Substitutions in a minibinder against a Bet v I/Major latex protein domain

The target is a Bet v I/Major latex protein domain-containing protein from Bryopsida.

Target sequence: MAGVALFTPWNEAVEKVIDAPVEKSWAIAGDFLGFPSQHIDKIEHVKGEKGLPGCQRKLLYTNQKGGQNFVVEELVSVDAGEHKVTYKLVETDEIVQPGQEAYIQLTAESEGKTRIKWPFRFTSTQFDREMLTQIYQHLFNTWAGELERRARE

Starting minibinder sequence: SEEEERELKLLQRFFDVLGQPDQPFPEEVVIGALIDAAEKQSIEVVERALEYARKKLREGSEVMEEVVRELEKVLEKKRRREQ

This is the structural model for those sequences.
């Protein structure tokens, strides 16, 4: 089948262990409208009912030129028992964003430590996949560090 | 080695992206990702990447000033671990 792109369920994944208990970490990470990282200027609830599939959040961030860019993400599912949130990209003013679909899942690594996995997939070949994975690992590390800080407060 | 050349080329792609005024990511995020990637590399790869960044700085790339400083920190850290 020449020319047909076959998508794997998840193209890449990044993960990190943080020094915080899983339940406290989940209380923050499971809030789809919560603050995701220091690189995001603002989160807006733009559609749907909070905490339910179809809820949309708009993330505003500052670009290299000092203007603002945005992504809009839609909550696909929440599994509180498995500490898993699945979401997808709906709209952006960027050319392409990796993480067209993604989920975050938390597991207890040990007492007081949480393993966080962030599998994602993208449908674009416009960006260097290896470089984008490194950028997303960095963004994820930043987000996980802020999560850790909040969960330990 | 072939692996070392691939890793150096990855770091060089970050330098190229940082030189593009219309790239979509905040500069600090790209620099942070570059440093994260460099932390994983051998001293030789980081030294070669640093030489490239210094060349870009001499050619007038202002953003390379911060890149050079950060790579020097990475290299110093790695050299101390060898002792």
């Amino acid at each position: 089948m020449a020319g047909v792109a076959l998508f794997t369920p998840w193209n890449e994944a990044v993960e990190k262990v943080i020094d915080a208990p899983v339940e406290k970490s989940w209380a923050i990470a499971g809030d789809f409208l919560g603050f995701p990282s220091q690189h995001i200027d603002k989160i807006e609830h733009v559609k749907g009912e909070k905490g339910l599939p179809g809820c949309q959040r708009k993330l505003l961030y500052t670009n290299q030129k000092g203007g603002q860019n945005f992504v809009v993400e839609e909550l696909v599912s929440v599994d509180a028992g498995e500490h898993k949130v699945t979401y997808k990209l709906v709209e952006t003013d960027e050319i392409v964003q990796p993480g067209q679909e993604a989920y975050i899942q938390l597991t207890a690594e040990s007492e007081g430590k949480t393993r966080i996995k962030w599998p994602f997939r993208f449908t674009s070949t416009q960006f260097d996949r290896e470089m984008l994975t490194q950028i997303y690992q960095h963004l994820f590390n930043t987000w996980a560090g802020e999560l850790e800080r909040r969960a330990r407060e | 080695s072939e692996e070392e050349e691939r890793e150096l080329k990855l770091l060089q792609r970050f330098f190229d992206v940082l030189g593009q005024p219309d790239q979509p990511f905040p500069e600090e995020v790209v620099i942070g990702a570059l440093i994260d990637a460099a932390e994983k590399q051998s001293i030789e790869v980081v030294e070669r990447a640093l030489e490239y960044a210094r060349k870009k700085l001499r050619e007038g790339s202002e953003v390379m000033e911060e890149v050079v400083r950060e790579l020097e920190k990475v290299l110093e850290k790695k050299r101390r671990r060898e002792q």

Every structure and binding outcome described here is a computational prediction, not a measurement.

Round 1. The binder takes L to K at position 18, E to L at position 27 and E to D at position 28. L18 and E27 only graze target Q64, while E28 packs against target H39 and hydrogen-bonds to it. Predicted binding is weaker, so the starting design remains the baseline. D28 keeps the hydrogen bond but not the packing, perhaps because it is shorter, and binder V17 loses target M131.

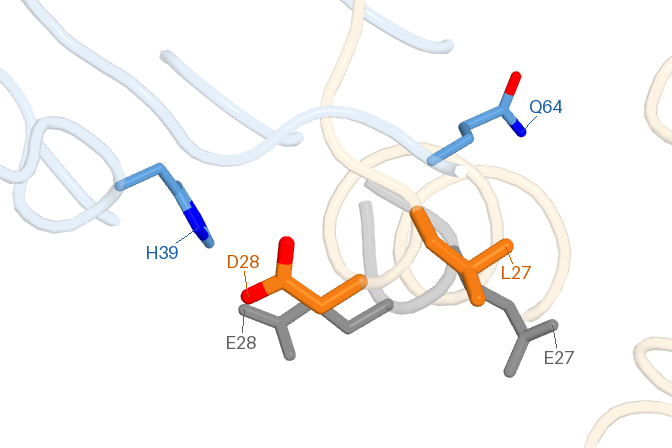
E to D at position 28 and E to L at position 27 near target H39 and Q64, with old side chains gray, new ones orange and target residues blue. These views use one predicted model apiece and draw its polar contacts as dashes; some don't hold up in repeat predictions, and the text doesn't count them.

Round 2. The substitutions are F to K at position 14, P to N at position 24 and V to S at position 29. F14 lies against target M131, Q134 and I135, P24 against target F127, and V29 against target H39 and L139. The variant ranks far worse. No reliable binding pose emerges, plausibly because polar side chains now face a largely hydrophobic surface.

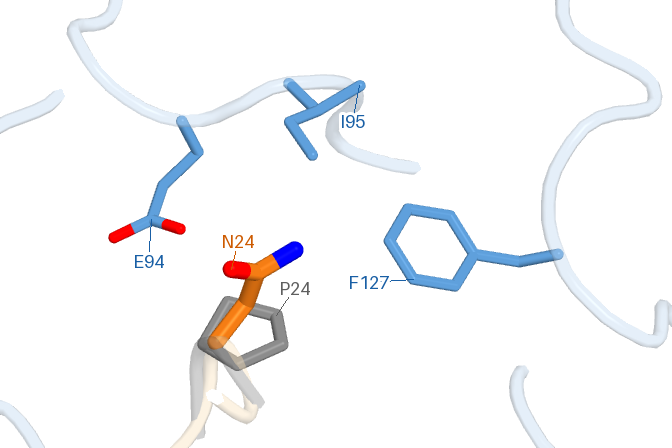
P to N at position 24, overlaid on the baseline pose beside target E94, I95 and F127.

Round 3. This round combines E to K at position 7, Q to S at position 23 and V to L at position 30. E7 sits near the similarly charged target E130, loop residue Q23 packs and hydrogen-bonds with target Q64, and V30 has no stable contact. Predicted affinity rises, and this becomes the baseline. K7 forms a salt bridge with target E130. S23 hydrogen-bonds to target Q64 through backbone and side chain and touches target F127, while L30 reaches target Q64 and I135. Charge relief, a better anchored loop and fuller packing may each contribute.

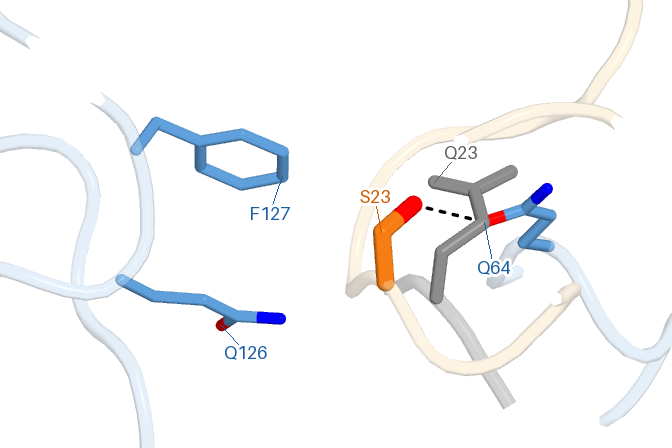
Q to S at position 23, with target Q64, Q126 and F127.

Round 4. The first helix receives L to V at position 10 and L to M at position 18. L10 rests on target E130 and M131, and L18 brushes target Q64. The design ranks worse. Although M18 gains a backbone hydrogen bond to target Q64, V10 loses target M131, suggesting that valine is too short here.

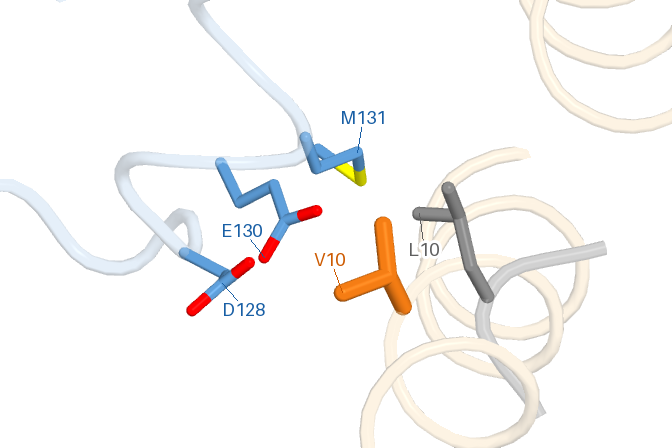
L to V at position 10, with target D128, E130 and M131.

Round 5. Next come Q to A at position 41, in a loop, and V to I at position 68, in the fourth helix. Neither original residue has a stable target contact. Predicted binding is stronger, and both substitutions join the baseline. The new residues also stay off the target, while binder R6 now packs against target E130 and K7 loses its salt bridge. These contacts do not readily explain the gain.

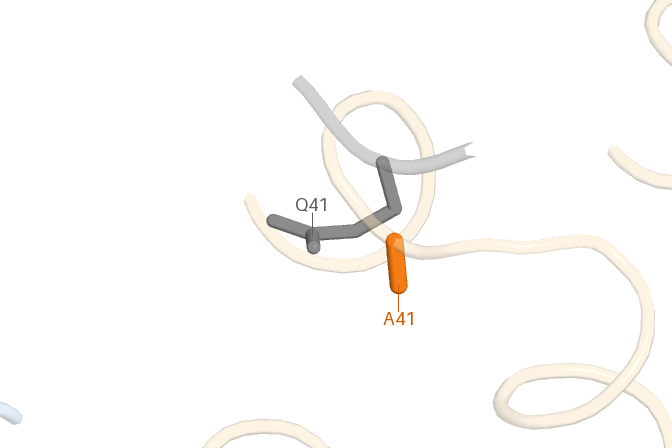
Q to A at position 41, with no target residue near enough to draw.

Round 6. V to F at position 17 is paired with D to T at position 36. V17 touches target F127 and M131 and makes a backbone hydrogen bond to target Q64. D36, on the second helix, hydrogen-bonds to target H138. Predicted affinity falls sharply. Both hydrogen bonds disappear, and binder P21, S23 and F25 lose contacts. The larger ring may displace the loop, and threonine may be a poor partner for the histidine.

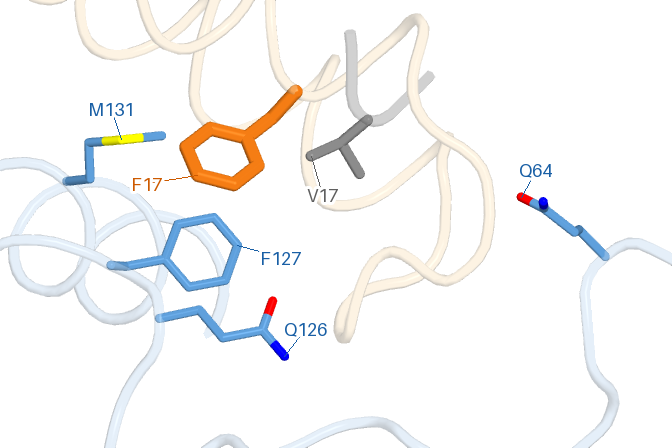
V to F at position 17, with target Q64, Q126, F127 and M131.

Round 7. The binder takes L to N at position 10 and S to A at position 23. L10 covers target E130 and M131, while S23 bonds to target Q64 and touches target F127. Predicted binding weakens. N10 trades its packing for a hydrogen bond to target Q134, and A23 hardly reaches target Q64. Losing the serine hydroxyl probably loosens the loop.

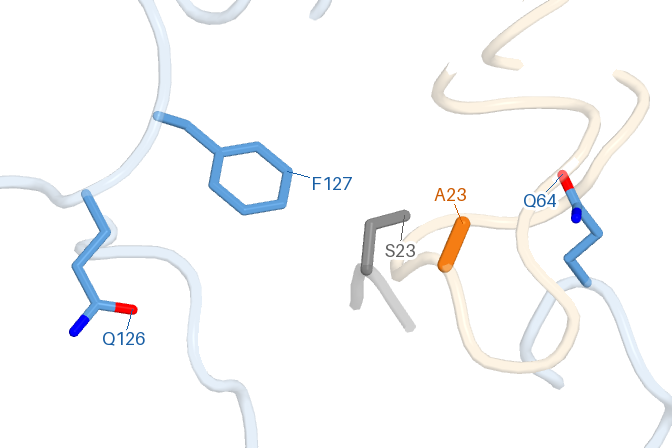
S to A at position 23, with target Q64, Q126 and F127.

Round 8. The substitutions are S to N at position 23 and L to V at position 30. Both original residues engage target Q64, with S23 also meeting target F127 and L30 target I135. This pair ranks far worse. Neither replacement holds a stable contact, and binder V17, P21 and F25 also lose links to target Q64, suggesting that these interactions depend on one another.

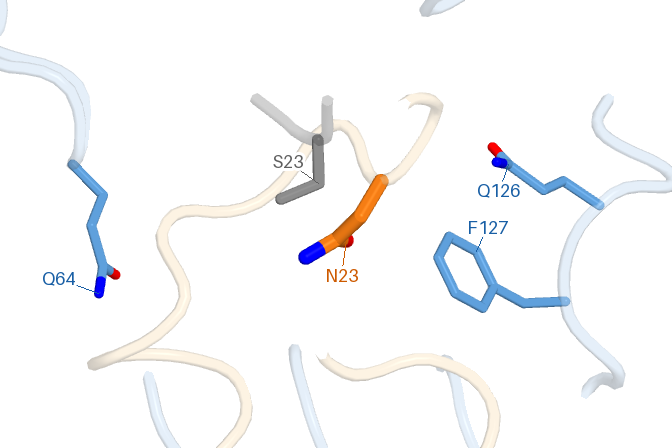
S to N at position 23, with target Q64, Q126 and F127.

Round 9. The second helix receives A to R at position 33 and K to V at position 40. A33 nestles against target Q134, I135 and H138, and both its backbone and K40 hydrogen-bond to that glutamine. Predicted binding is much weaker. The binder cannot be placed with confidence, likely because arginine overfills the space where the helices meet, though V40 may contribute.

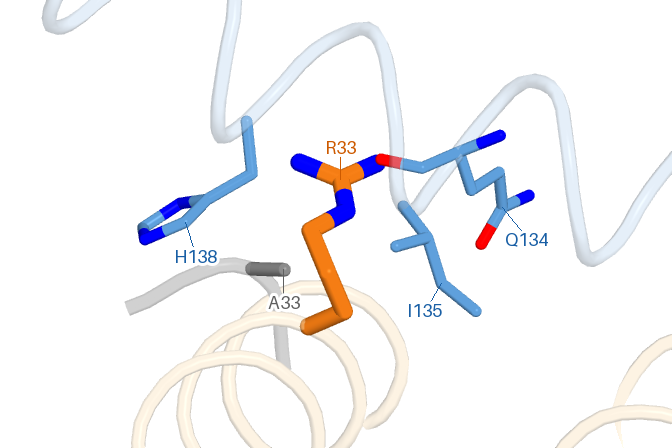
A to R at position 33, with target Q134, I135 and H138.

Round 10. R to W at position 13 accompanies A to Y at position 33. R13 forms salt bridges with target D128 and E130, and A33 sits against target Q134, I135 and H138. Predicted affinity falls steeply, leaving no dependable pose. Tryptophan cannot replace the charge pairing, and tyrosine is probably too bulky, so either could be responsible.

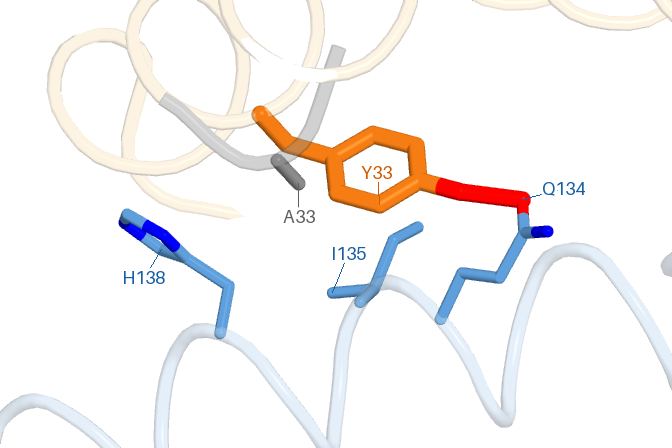
A to Y at position 33, with target Q134, I135 and H138.

Round 11. This round brings P to L at position 21 and A to D at position 33. P21 leans on target Q64, and A33 on the target helix around I135. The result ranks far worse, again with an uncertain pose. Burying aspartate's charge would be costly. Together, the variants at position 33 suggest a need for a small nonpolar residue, although none changes that position alone.

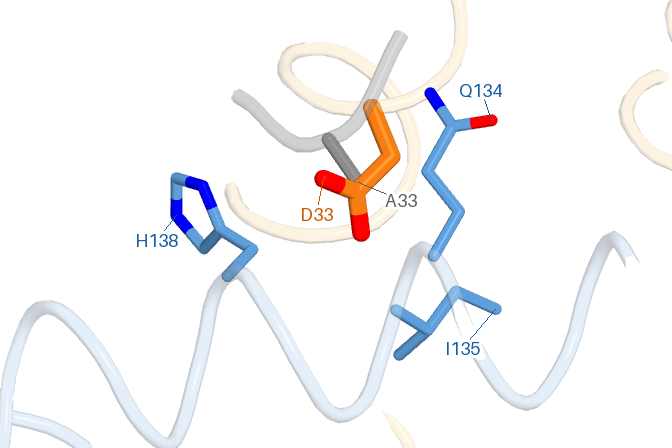
A to D at position 33, with target Q134, I135 and H138.

Round 12. The substitutions are F to Y at position 25 and D to Y at position 36. F25 lies among target F127, L132, I135 and Y136, its backbone bonded to target Q64, and D36 bonds to target H138. Predicted binding is far weaker. Y25 loses target L132 and Y136, perhaps because its hydroxyl fits poorly in this hydrophobic patch. Y36 packs against target Q134 and Q137 but gives up the histidine bond.

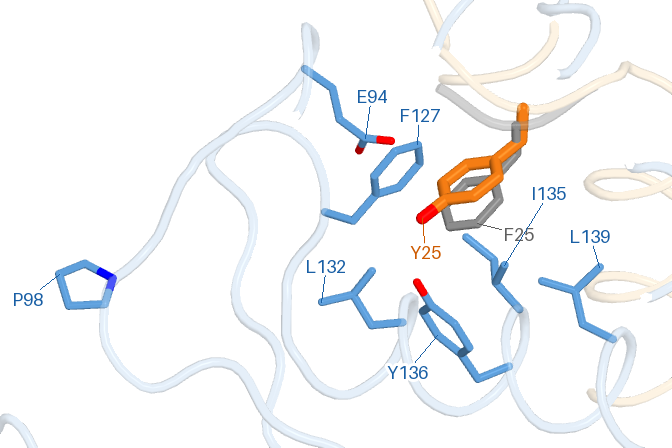
F to Y at position 25, with target residues including F127, L132, I135 and Y136.

Round 13. L to A at position 18 comes with K to L at position 40. L18 skims target Q64, and K40 hydrogen-bonds to target Q134. The variant ranks worse. Neither new residue keeps a stable contact, and binder V17, P21 and S23 lose interactions with target Q64. L18 may therefore support the neighboring loop indirectly.

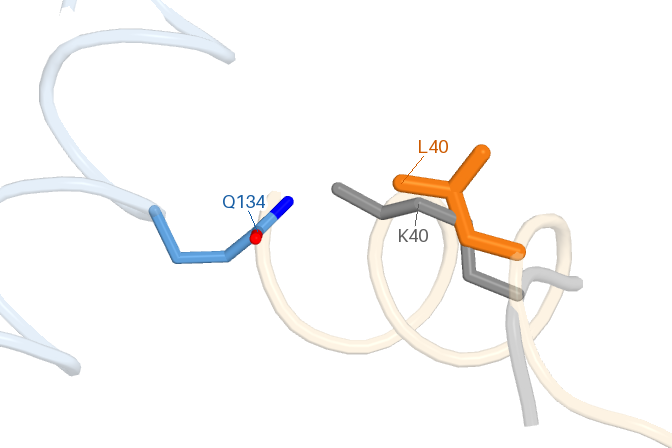
K to L at position 40, with target Q134.

Round 14. The first helix takes F to A at position 14 and L to F at position 18. F14 spans target M131, Q134 and I135, while L18 lightly touches target Q64. There is a large fall in predicted affinity. A14 retains only target M131, probably leaving a gap for which F18's new backbone hydrogen bond to target Q64 cannot compensate.

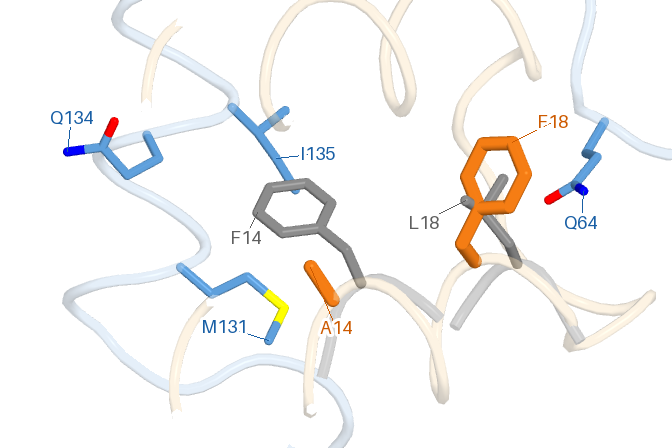
L to F at position 18 and F to A at position 14, with target Q64, M131, Q134 and I135.

Round 15. This round combines L to N at position 18, D to E at position 22 and D to N at position 36. L18 grazes target Q64, D22 grazes target Q64, K65 and Q126, and D36 bonds to target H138. The combination ranks far worse. All the replacements make only marginal contact, and binder P21 and S23 lose interactions. Neutral asparagine may hold the histidine less well than aspartate does.

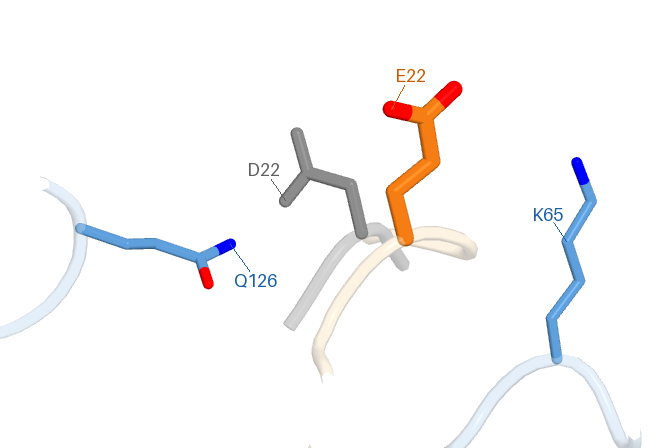
D to E at position 22, with target K65 and Q126.

Round 16. V to G at position 17 is paired with D to N at position 36. V17 engages target Q64, F127 and M131, and D36 engages target H138. Predicted binding weakens greatly. G17 has no lasting contact, N36 again lacks the histidine bond, and binder S23 loses backbone bonds to target Q64. Glycine removes a packing side chain and may also destabilize the helix.

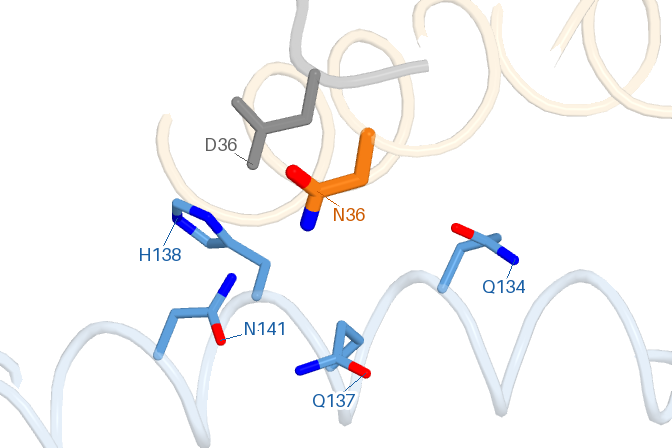
D to N at position 36, with target Q134, Q137, H138 and N141.

Round 17. The binder takes L to F at position 18 and G to E at position 32. The original residues just brush target Q64 and H138, respectively. Predicted affinity falls a long way. E32 packs and hydrogen-bonds with target H138, but binder V17, P21 and S23 lose interactions with target Q64. The disturbance around the loop seems to outweigh the added contacts.

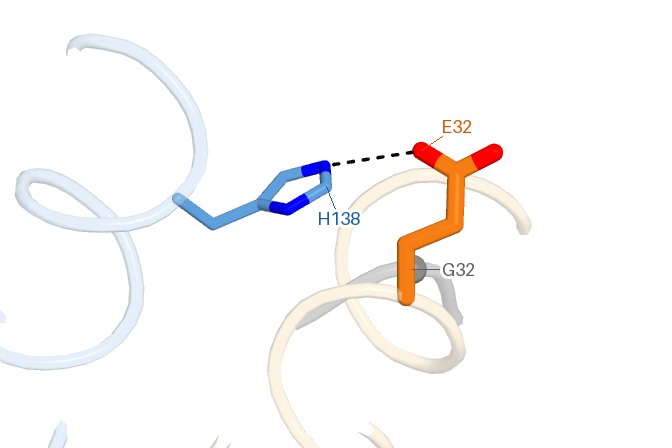
G to E at position 32, with target H138.

Round 18. The substitutions are L to R at position 10 and P to Q at position 21. L10 rests on target E130 and M131, and P21 on target Q64. Predicted binding is essentially unchanged, and the baseline stays. R10 forms a salt bridge with target E130 and reaches target Q134, while binder R6 loses that glutamate and Q21 makes only glancing contact. One arginine may simply take over from another.

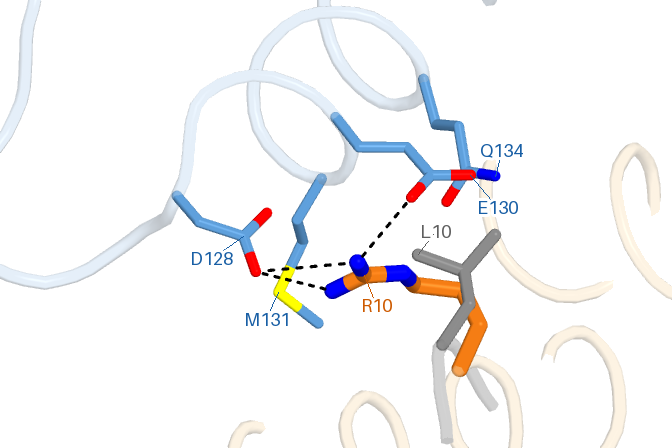
L to R at position 10, with target D128, E130, M131 and Q134.

Round 19. F to I at position 15 accompanies K to H at position 40. F15 has no stable target contact, and K40 hydrogen-bonds to target Q134. The design ranks better and becomes the baseline. Neither new residue steadily touches the target. Binder D22 gains a salt bridge with target K65, while V17 loses target M131 and A33 loses target H138. A subtle repositioning is possible, but the cause is unclear.

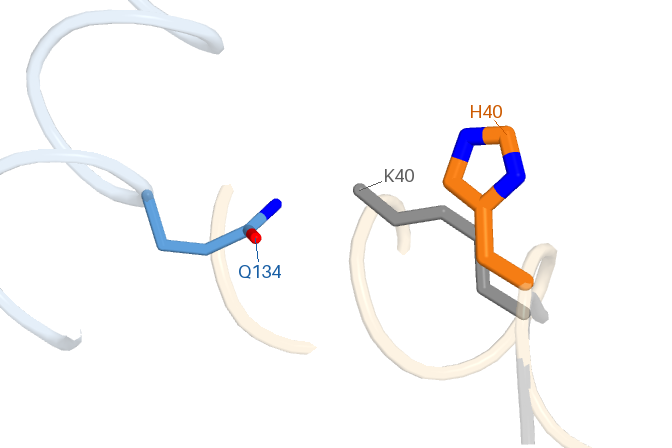
K to H at position 40, with target Q134.

The best design comes from round 19 and ranks far better than the start. It carries K7, I15, S23, L30, H40, A41 and I68, and its interface is predicted with confidence.

Final sequence: SEEEERKLKLLQRFIDVLGQPDSPFPEEVLIGALIDAAEHASIEVVERALEYARKKLREGSEVMEEVIRELEKVLEKKRRREQ

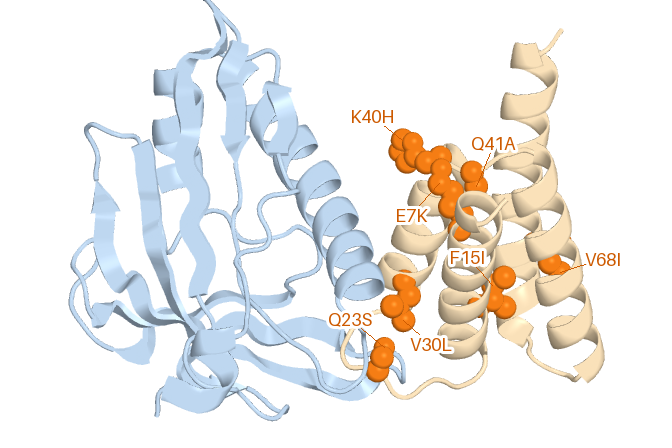
The final complex, with the target pale blue, the binder pale orange and side chains that differ from the start as orange spheres.

The predictions favor a binder that covers the target's hydrophobic surface at F127, M131, L132, I135, Y136 and L139. Phenylalanines at binder positions 14 and 25 do this, helped by aliphatic residues at 17, 29 and 30. Position 10 takes leucine and appears to tolerate arginine, while position 33 seems to need something as small and nonpolar as alanine.

Around that core, the models favor serine at binder position 23, in a loop whose backbone bonds to target Q64, and aspartate at 36 facing target H138. Charges are complementary, with binder R6 and R13 by the target's acidic D128 and E130 region, and binder D22 by target K65.

Because substitutions always come in groups, these preferences are inferences. The predictions argue against bulk or charge at binder position 33, against replacing L18 or D36, against trimming the hydrophobic contacts, and against adding contacts at the cost of the loop's hold on target Q64.